Fitting a nanobody to a DUF1617 family protein

How does a binder cover a surface where greasy side chains lie among acids and bases? That is the problem posed by this largely helical site on a DUF1617 family protein from Bacillaceae. Burying carbon is generally favorable, but a polar group stripped of water needs a new partner.

The target sequence is: MFKIKNVYLKEAAELLFNLTLKGKQSRHRTKLVNIMSDRLKEVEEQRVKLAKEYSYVDEKGNPKEENGRFQIEDHVGFQNEVEELFNEHLVVEGEDNRIMLQTVADALLKTDEEFSGQEAQVYDYLCQQFEDAK

The starting nanobody is: QVQLVESGGGLVQAGGSLRLSCAASGRISINAVVGWFRQAPGKERDIVAAITWLRGDTYYADSVKGRFTISRDNAKNTVYLQMNSLKPEDTAVYYCNAKEFNFDLYYYEHSWGQGTQVTVSS

Here is the predicted structure of the unmutated complex.
Amino acid sequence: MFKIKNVYLKEAAELLFNLTLKGKQSRHRTKLVNIMSDRLKEVEEQRVKLAKEYSYVDEKGNPKEENGRFQIEDHVGFQNEVEELFNEHLVVEGEDNRIMLQTVADALLKTDEEFSGQEAQVYDYLCQQFEDAK
Amino acid sequence: QVQLVESGGGLVQAGGSLRLSCAASGRISINAVVGWFRQAPGKERDIVAAITWLRGDTYYADSVKGRFTISRDNAKNTVYLQMNSLKPEDTAVYYCNAKEFNFDLYYYEHSWGQGTQVTVSS
């Protein structure tokens, strides 16, 4: 089964999305990117929910905001919850996904595209997760 | 923050067509929602149309359904608004908008263009 930590979803999905592919490789890459994007939306929403839950409350009972930021009351608790959320995995498994994962893994390993900095680290992480899924 | 630049506004007669473009300075986040808002003098800024960056799912305000079409070109980091069957009530400043999640602030943020004037004469 293929696993990816929530903390890597954004960069991984964007790396895969921007690969220049055609035919079956493009269709299967798009399917995996859609799966990652759906999970990423959930993660984004959960971070906002956590920020609201750990913020001071104003006189109207709403989470307190200042200059576009939630005013976090319990920083340690909030940080622990966010860390737990980020270390959770998206799991992609089952026969219906087996061919998709093989196709994307092969395309990623054979790409001529060059990666540097943060993208190179994300590339290495993705390649390792595909390898571990074998 | 992505920078957004609108173009394609102008003066057009009622019943005519116009195509707006919005170019982004860099890659837009895959979960972004990009769209168009408009503001007539003395009125609030209202949503016109929106498109999800990754999947291309669209939304239209009731007043423009069937007349306006939003689209995007991911490779060019550009969003388009095709406006057909224009009416005088479509006269407004049109603003491009991108809604993206800010992971540092745990908040959804909006980037706005400077606006392009659309004027529809009788």

All structures here are models, and every verdict on binding comes from a computed assessment of the interface, not from measurement. Residues are numbered sequentially along each chain, without an antibody numbering scheme. Each round mutates the parent sequence, the best nanobody so far, mostly in its binding loops, CDR1, CDR2 and CDR3.

1. What happens with Leu54Lys in CDR2 and Tyr108Leu in CDR3? The pair is predicted to destabilize the complex greatly. In the parent, Leu54 rests against the target's Phe17 and Val33, and Tyr108 hydrogen-bonds to the target's Glu44. The variant cannot be placed reliably. Putting a charge on a greasy patch and removing a hydrogen-bond donor are both plausible costs.

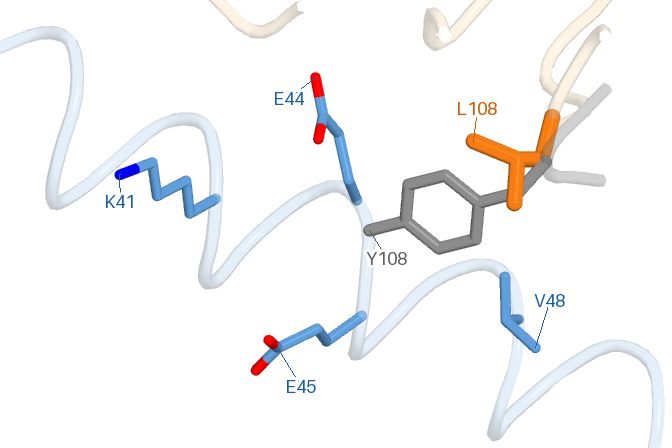
Tyr108Leu, laid onto the earlier pose near target Lys41, Glu44 and Val48, with the old side chain gray, the new one orange and target residues blue. Here and below, any dashes link polar atoms that lie close in one sampled model; the text goes by what most predictions agree on, which may be fewer bonds.

2. How do Ser29Gly and Asn31Ser in CDR1 fare alongside Tyr106Phe in CDR3? This variant is expected to be a weaker binder. Position 29 only grazes the target either way, and Phe106 keeps the tyrosine's contacts with target Arg47 and Phe78. The clearest change is at 31, where asparagine's hydrogen bonds to the backbone and side chain of target Ser37 give way to a serine bond to Glu44, perhaps a poor trade.

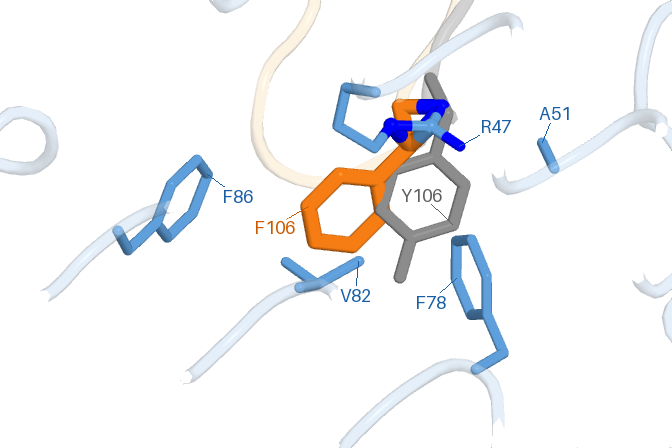
Tyr106Phe beside target Arg47 and Phe78.

3. What about Phe101Tyr and Tyr107Glu, both in CDR3? They are predicted to impair binding. Phe101 lies against target Glu44, Arg47 and Val48, whereas tyrosine keeps only Glu44. Glu107 forms a salt bridge with target Arg69 but gives up the ring's contact with Phe70. The new charge pair apparently does not repay the lost packing.

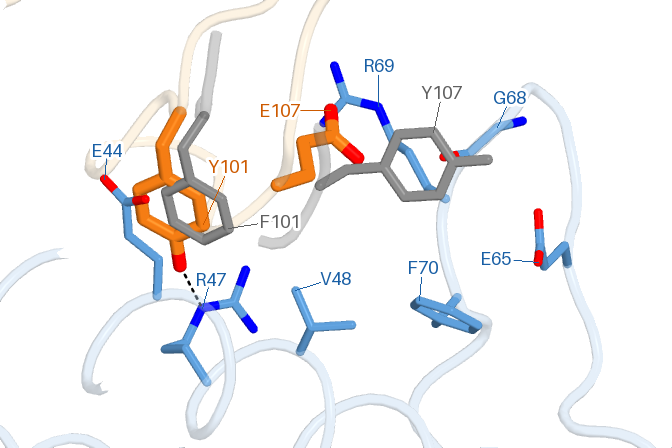
Tyr107Glu and Phe101Tyr among target Glu44, Arg47, Val48, Arg69 and Phe70.

4. Where does pairing Ile30Tyr in CDR1 with Tyr108Arg lead? To what is expected to be a much weaker binder, with no dependable pose. Ile30 nestles among target Ala13, Glu14, Phe17 and Leu40, where a tyrosine may be too large. Arginine could in principle replace Tyr108 as a partner for target Glu44, but the model cannot say whether it does.

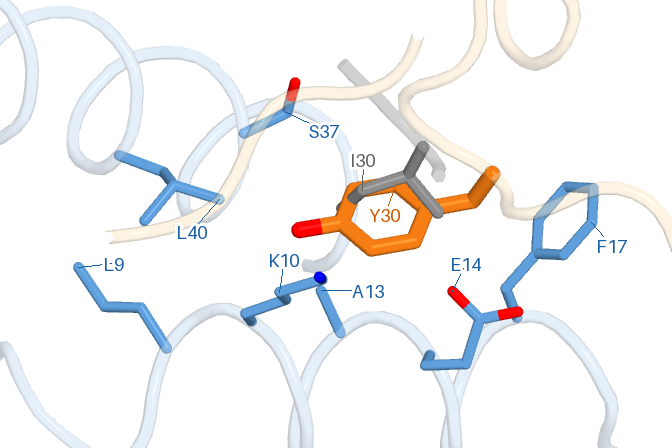
Ile30Tyr near target Ala13, Glu14, Phe17 and Leu40.

5. What follows from Leu105Ser and Tyr106Asn in CDR3? Together they are predicted to stabilize the complex, and they enter the parent sequence. Leu105 leans on target Arg69, which serine merely brushes. Asn106 gives up the ring's contact with target Phe78 but stays against Arg47 and adds a hydrogen bond to it. Small polar groups may suit these charged neighbors better than large greasy ones.

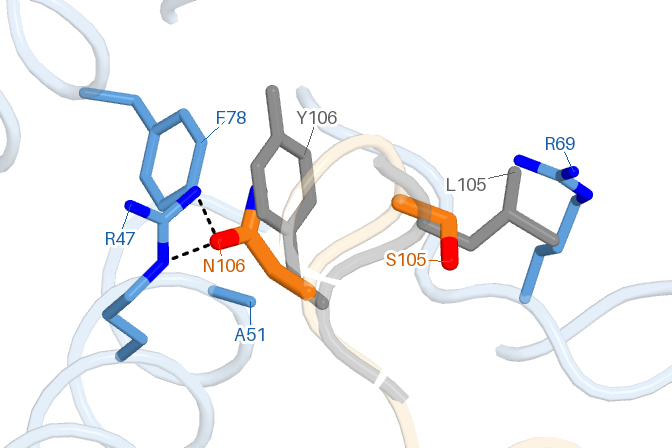
Tyr106Asn and Leu105Ser near target Arg47, Arg69 and Phe78.

6. How does Ile30Tyr do in the company of Phe101Asn? The prediction is severely impaired binding, again without a trustworthy pose. Asparagine offers little carbon to replace Phe101 against target Glu44, Arg47 and Val48. Tyrosine at 30 has now accompanied a large predicted loss with two different partners, which hints at crowding near target Ala13 and Phe17 without proving it.

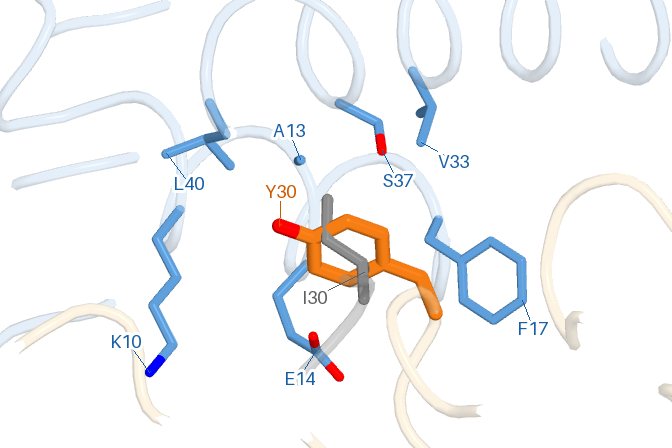
Ile30Tyr surrounded by target Ala13, Glu14, Phe17 and Val33.

7. And Ile30Val, with Gly56Ala in CDR2? A stronger binder is expected, so both mutations are carried forward. Valine keeps isoleucine's packing against target Ala13, Glu14 and Phe17, though the backbone hydrogen bond to Glu14 is absent from this model. Position 56 has no lasting contact with the target before or after. The contacts do not explain the gain.

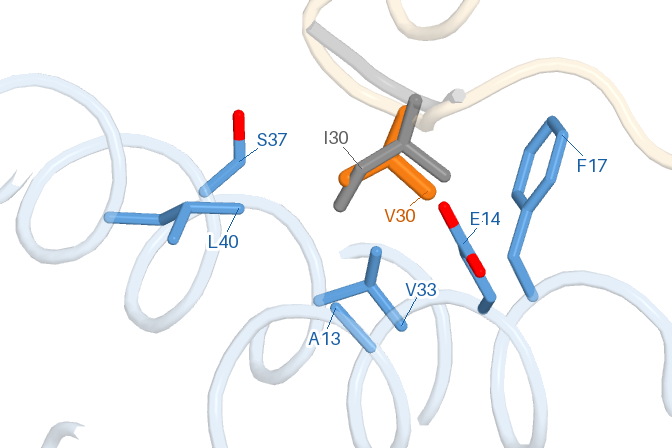
Ile30Val beside target Ala13, Glu14 and Phe17.

8. What does the reversal Val30Ile do when joined by Asn106Asp? The combination is predicted to destabilize the complex. Ile30 reaches target Leu40 and regains the backbone bond to Glu14, while Asp106 turns the hydrogen bond with target Arg47 into a salt bridge and loses touch with Ala51. These contacts look attractive and leave the setback unexplained.

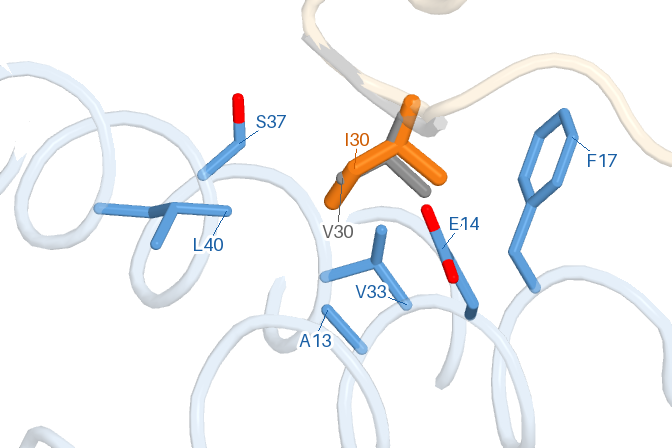
Val30Ile among target Ala13, Glu14, Phe17 and Leu40.

9. What comes of one mutation in each loop, Ile28Asn, Leu54Pro and Tyr107Arg? The trio is predicted to improve binding and becomes the new parent sequence. Where Ile28 hardly meets the target, Asn28 lies against Phe17 and hydrogen-bonds to Asn18. Pro54 keeps leucine's hold on target Phe17 and Val33 and adds Ser37. Arg107 retains target Phe70, touches Gly68 and forms a salt bridge with Glu65. Elsewhere, the binder's Arg27 pairs with target Glu113, and its Ser29 bonds to Lys10 and Glu14. Adding polar partners while preserving packing probably helps, but no single mutation can claim the credit.

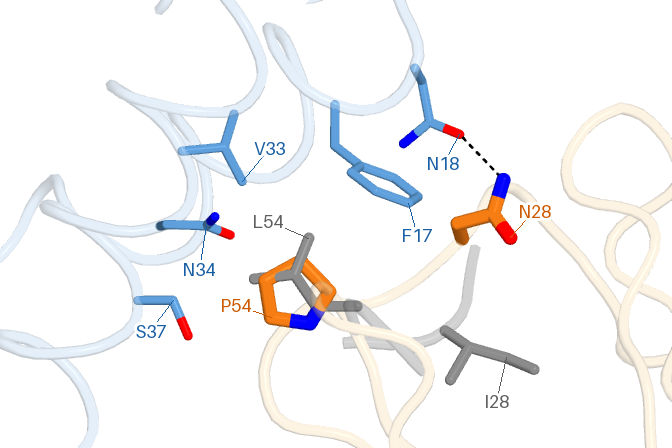
Leu54Pro and Ile28Asn near target Phe17, Asn18, Val33 and Ser37.

10. How does the nanobody respond to Asn31Asp and Ser105Asp? Its complex is predicted to be strongly destabilized. The pose shifts, neither aspartate holds on to the target, and the binder's Asn28 loses its bonds to Asn18. Ser105 only skims the target's loop at Arg69, but Asn31 bonds to target Ser37. Aspartate lacks the amide's hydrogen-bond donor, which may matter there.

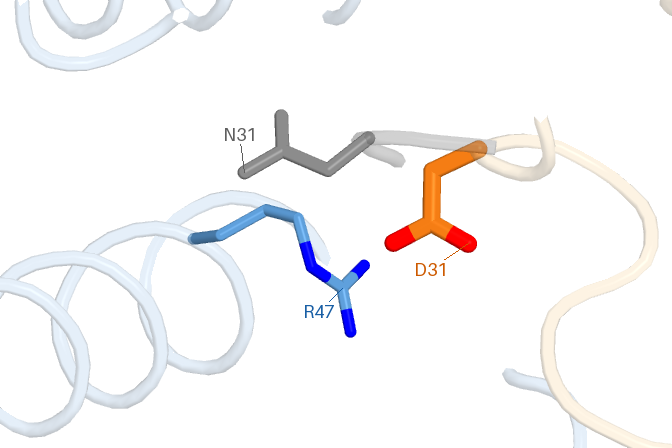
Asn31Asp, with the old binder laid onto the new pose and target Arg47 drawn.

11. What is the effect of Asn28Ile with Asn106Asp? Predicted binding is essentially unchanged, and the parent sequence stays. Ile28 lets go of target Phe17 and Asn18, while Asp106 forms a salt bridge with target Arg47 and this time keeps Ala51. Either a loss and a gain cancel, or neither matters much. The Asn28 hydrogen bonds are evidently not indispensable.

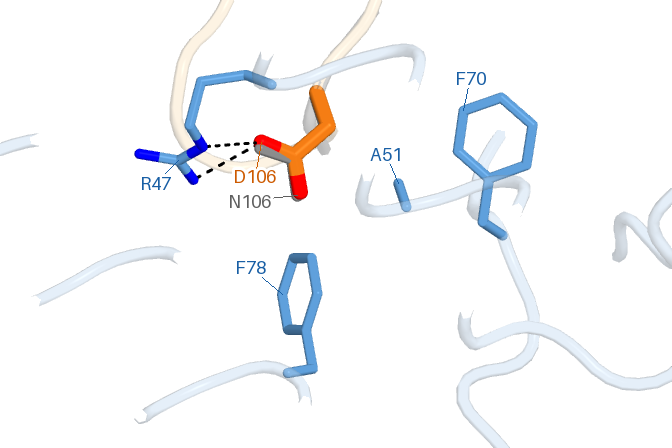
Asn106Asp near target Arg47 and Ala51.

12. What if CDR3 takes two hydroxyls, through Phe101Tyr and Phe103Tyr? A far weaker binder is expected. In the parent, both rings flank target Arg47, with Phe103 also reaching Phe86 and bonding to Arg47 through its backbone. In the variant the pose moves and neither tyrosine stays in contact. These places may have no room or partner for a hydroxyl.

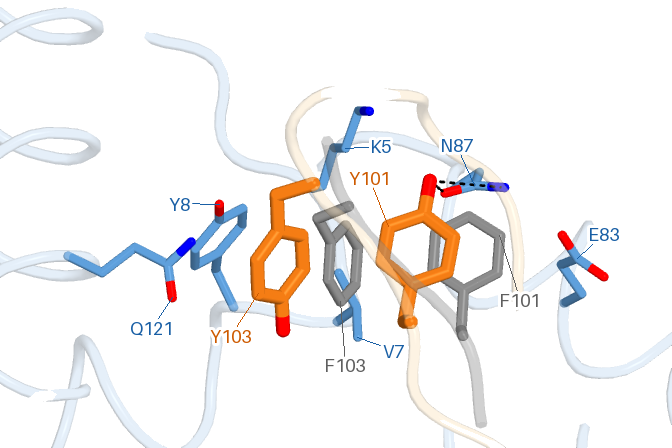
Phe103Tyr and Phe101Tyr, with the old binder laid onto the new pose, near target Tyr8, Glu83 and Asn87.

13. How do Ser29Asp and Ser105Asp work out? They are predicted to impair binding sharply. Ser29 hydrogen-bonds to both Lys10 and Glu14 of the target, whereas aspartate brings a negative charge close to Glu14. Asp105 gains a salt bridge with target Arg69, but the binder's Asn28 loses its bonds to Asn18. Repulsion may be unsettling CDR1.

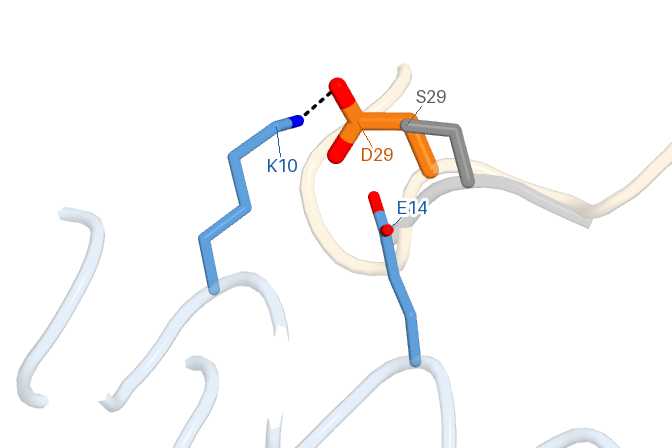
Ser29Asp beside target Lys10 and Glu14.

14. What do Pro54Leu and Arg107Glu bring? A large predicted destabilization of the complex. Leucine keeps target Phe17 and Val33 but loses Ser37, and the binder's Asn28 also disengages. Glu107 still touches target Phe70, yet now faces Glu65 with the same charge. Since earlier parents carry Leu54, the charge reversal is the likelier cause.

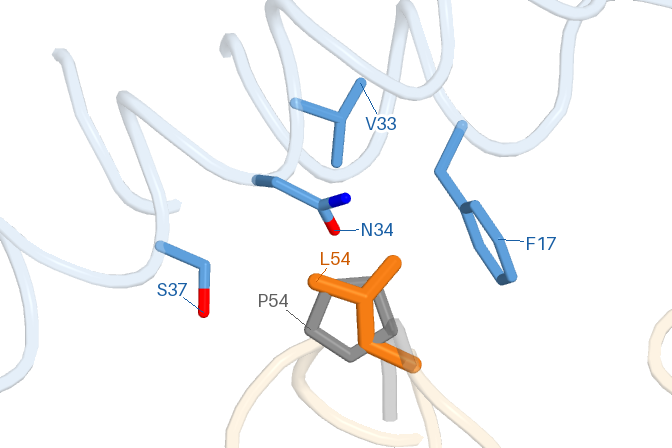
Pro54Leu against target Phe17, Val33 and Ser37.

15. What happens when Asn31Ser is paired with Ser105Pro? Binding is predicted to be greatly impaired. The nanobody shifts, and Ser31 has none of asparagine's grip on target Ser37. Pro105 leaves the loop that serine skims for target Arg47, Phe78 and Val82, while the binder's Arg27 loses Asn18 and Glu113. The lost amide, the stiffened backbone or both could be responsible.

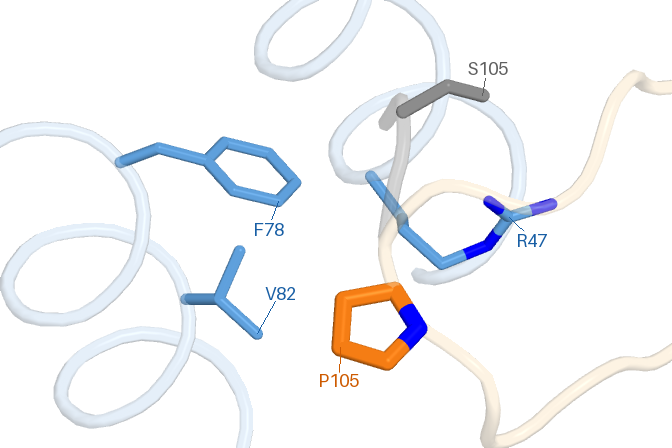
Ser105Pro, with the old binder laid onto the new pose, near target Arg47, Phe78 and Val82.

16. How do Ser29Gln, Phe101Tyr and Tyr108Phe fare together? The variant is expected to be a much weaker binder, and it docks differently. Gln29 leaves target Lys10 and Glu14 and just grazes Arg69. Tyr101 moves from the Arg47 patch to target Lys10 and Leu40. Phe108, lacking the hydroxyl that bonds to target Glu44, lands by Lys10, Glu11 and Glu14. These new contacts seem a poor substitute for the original arrangement.

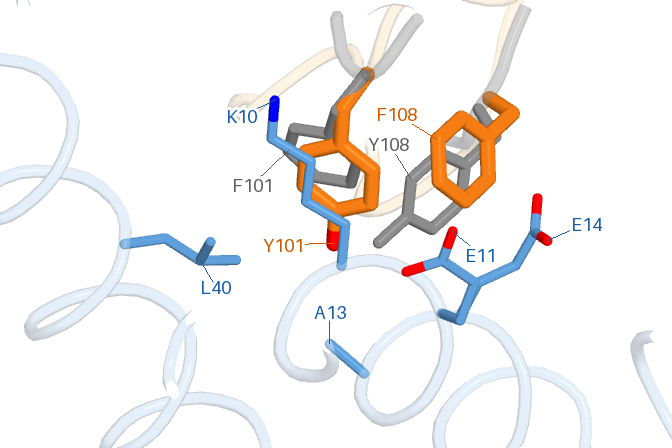
Phe101Tyr and Tyr108Phe, with the old binder laid onto the new pose, near target Lys10, Glu11, Glu14 and Leu40.

The best design is the parent sequence from round 9, carrying Ile28Asn, Ile30Val, Leu54Pro, Gly56Ala, Leu105Ser, Tyr106Asn and Tyr107Arg. Its interface is modelled with confidence, and it is expected to be a much stronger binder than the starting nanobody.

Its sequence is: QVQLVESGGGLVQAGGSLRLSCAASGRNSVNAVVGWFRQAPGKERDIVAAITWPRADTYYADSVKGRFTISRDNAKNTVYLQMNSLKPEDTAVYYCNAKEFNFDSNRYEHSWGQGTQVTVSS

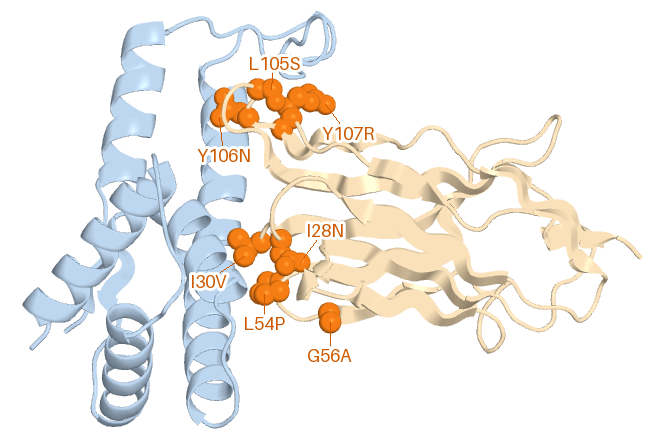
The final complex, with the target pale blue, the binder pale orange and side chains that differ from the start as orange spheres.

So what does this target want from a binder? Around its Phe17, the predictions favor compact nonpolar side chains, Val30 and Pro54, and around its Arg47 they favor plain phenyl rings at 101 and 103. They also favor neutral hydrogen-bonding groups: Ser29 for target Lys10 and Glu14, Asn31 for Ser37, Asn106 for Arg47 and Tyr108 for Glu44, with a small serine at 105. The binder's Arg27, Arg55 and Arg107 meet the target's acids, although only 107 is varied here.

The predictions disfavor tyrosine at 30, lysine at 54, acids at 29, 105 or 107, and replacing Asn31, Phe101, Phe103 or Tyr108. Because every round combines mutations, these are patterns rather than isolated effects. An added salt bridge is no guarantee of better predicted binding, and the variant that gains one to best effect also keeps its packing.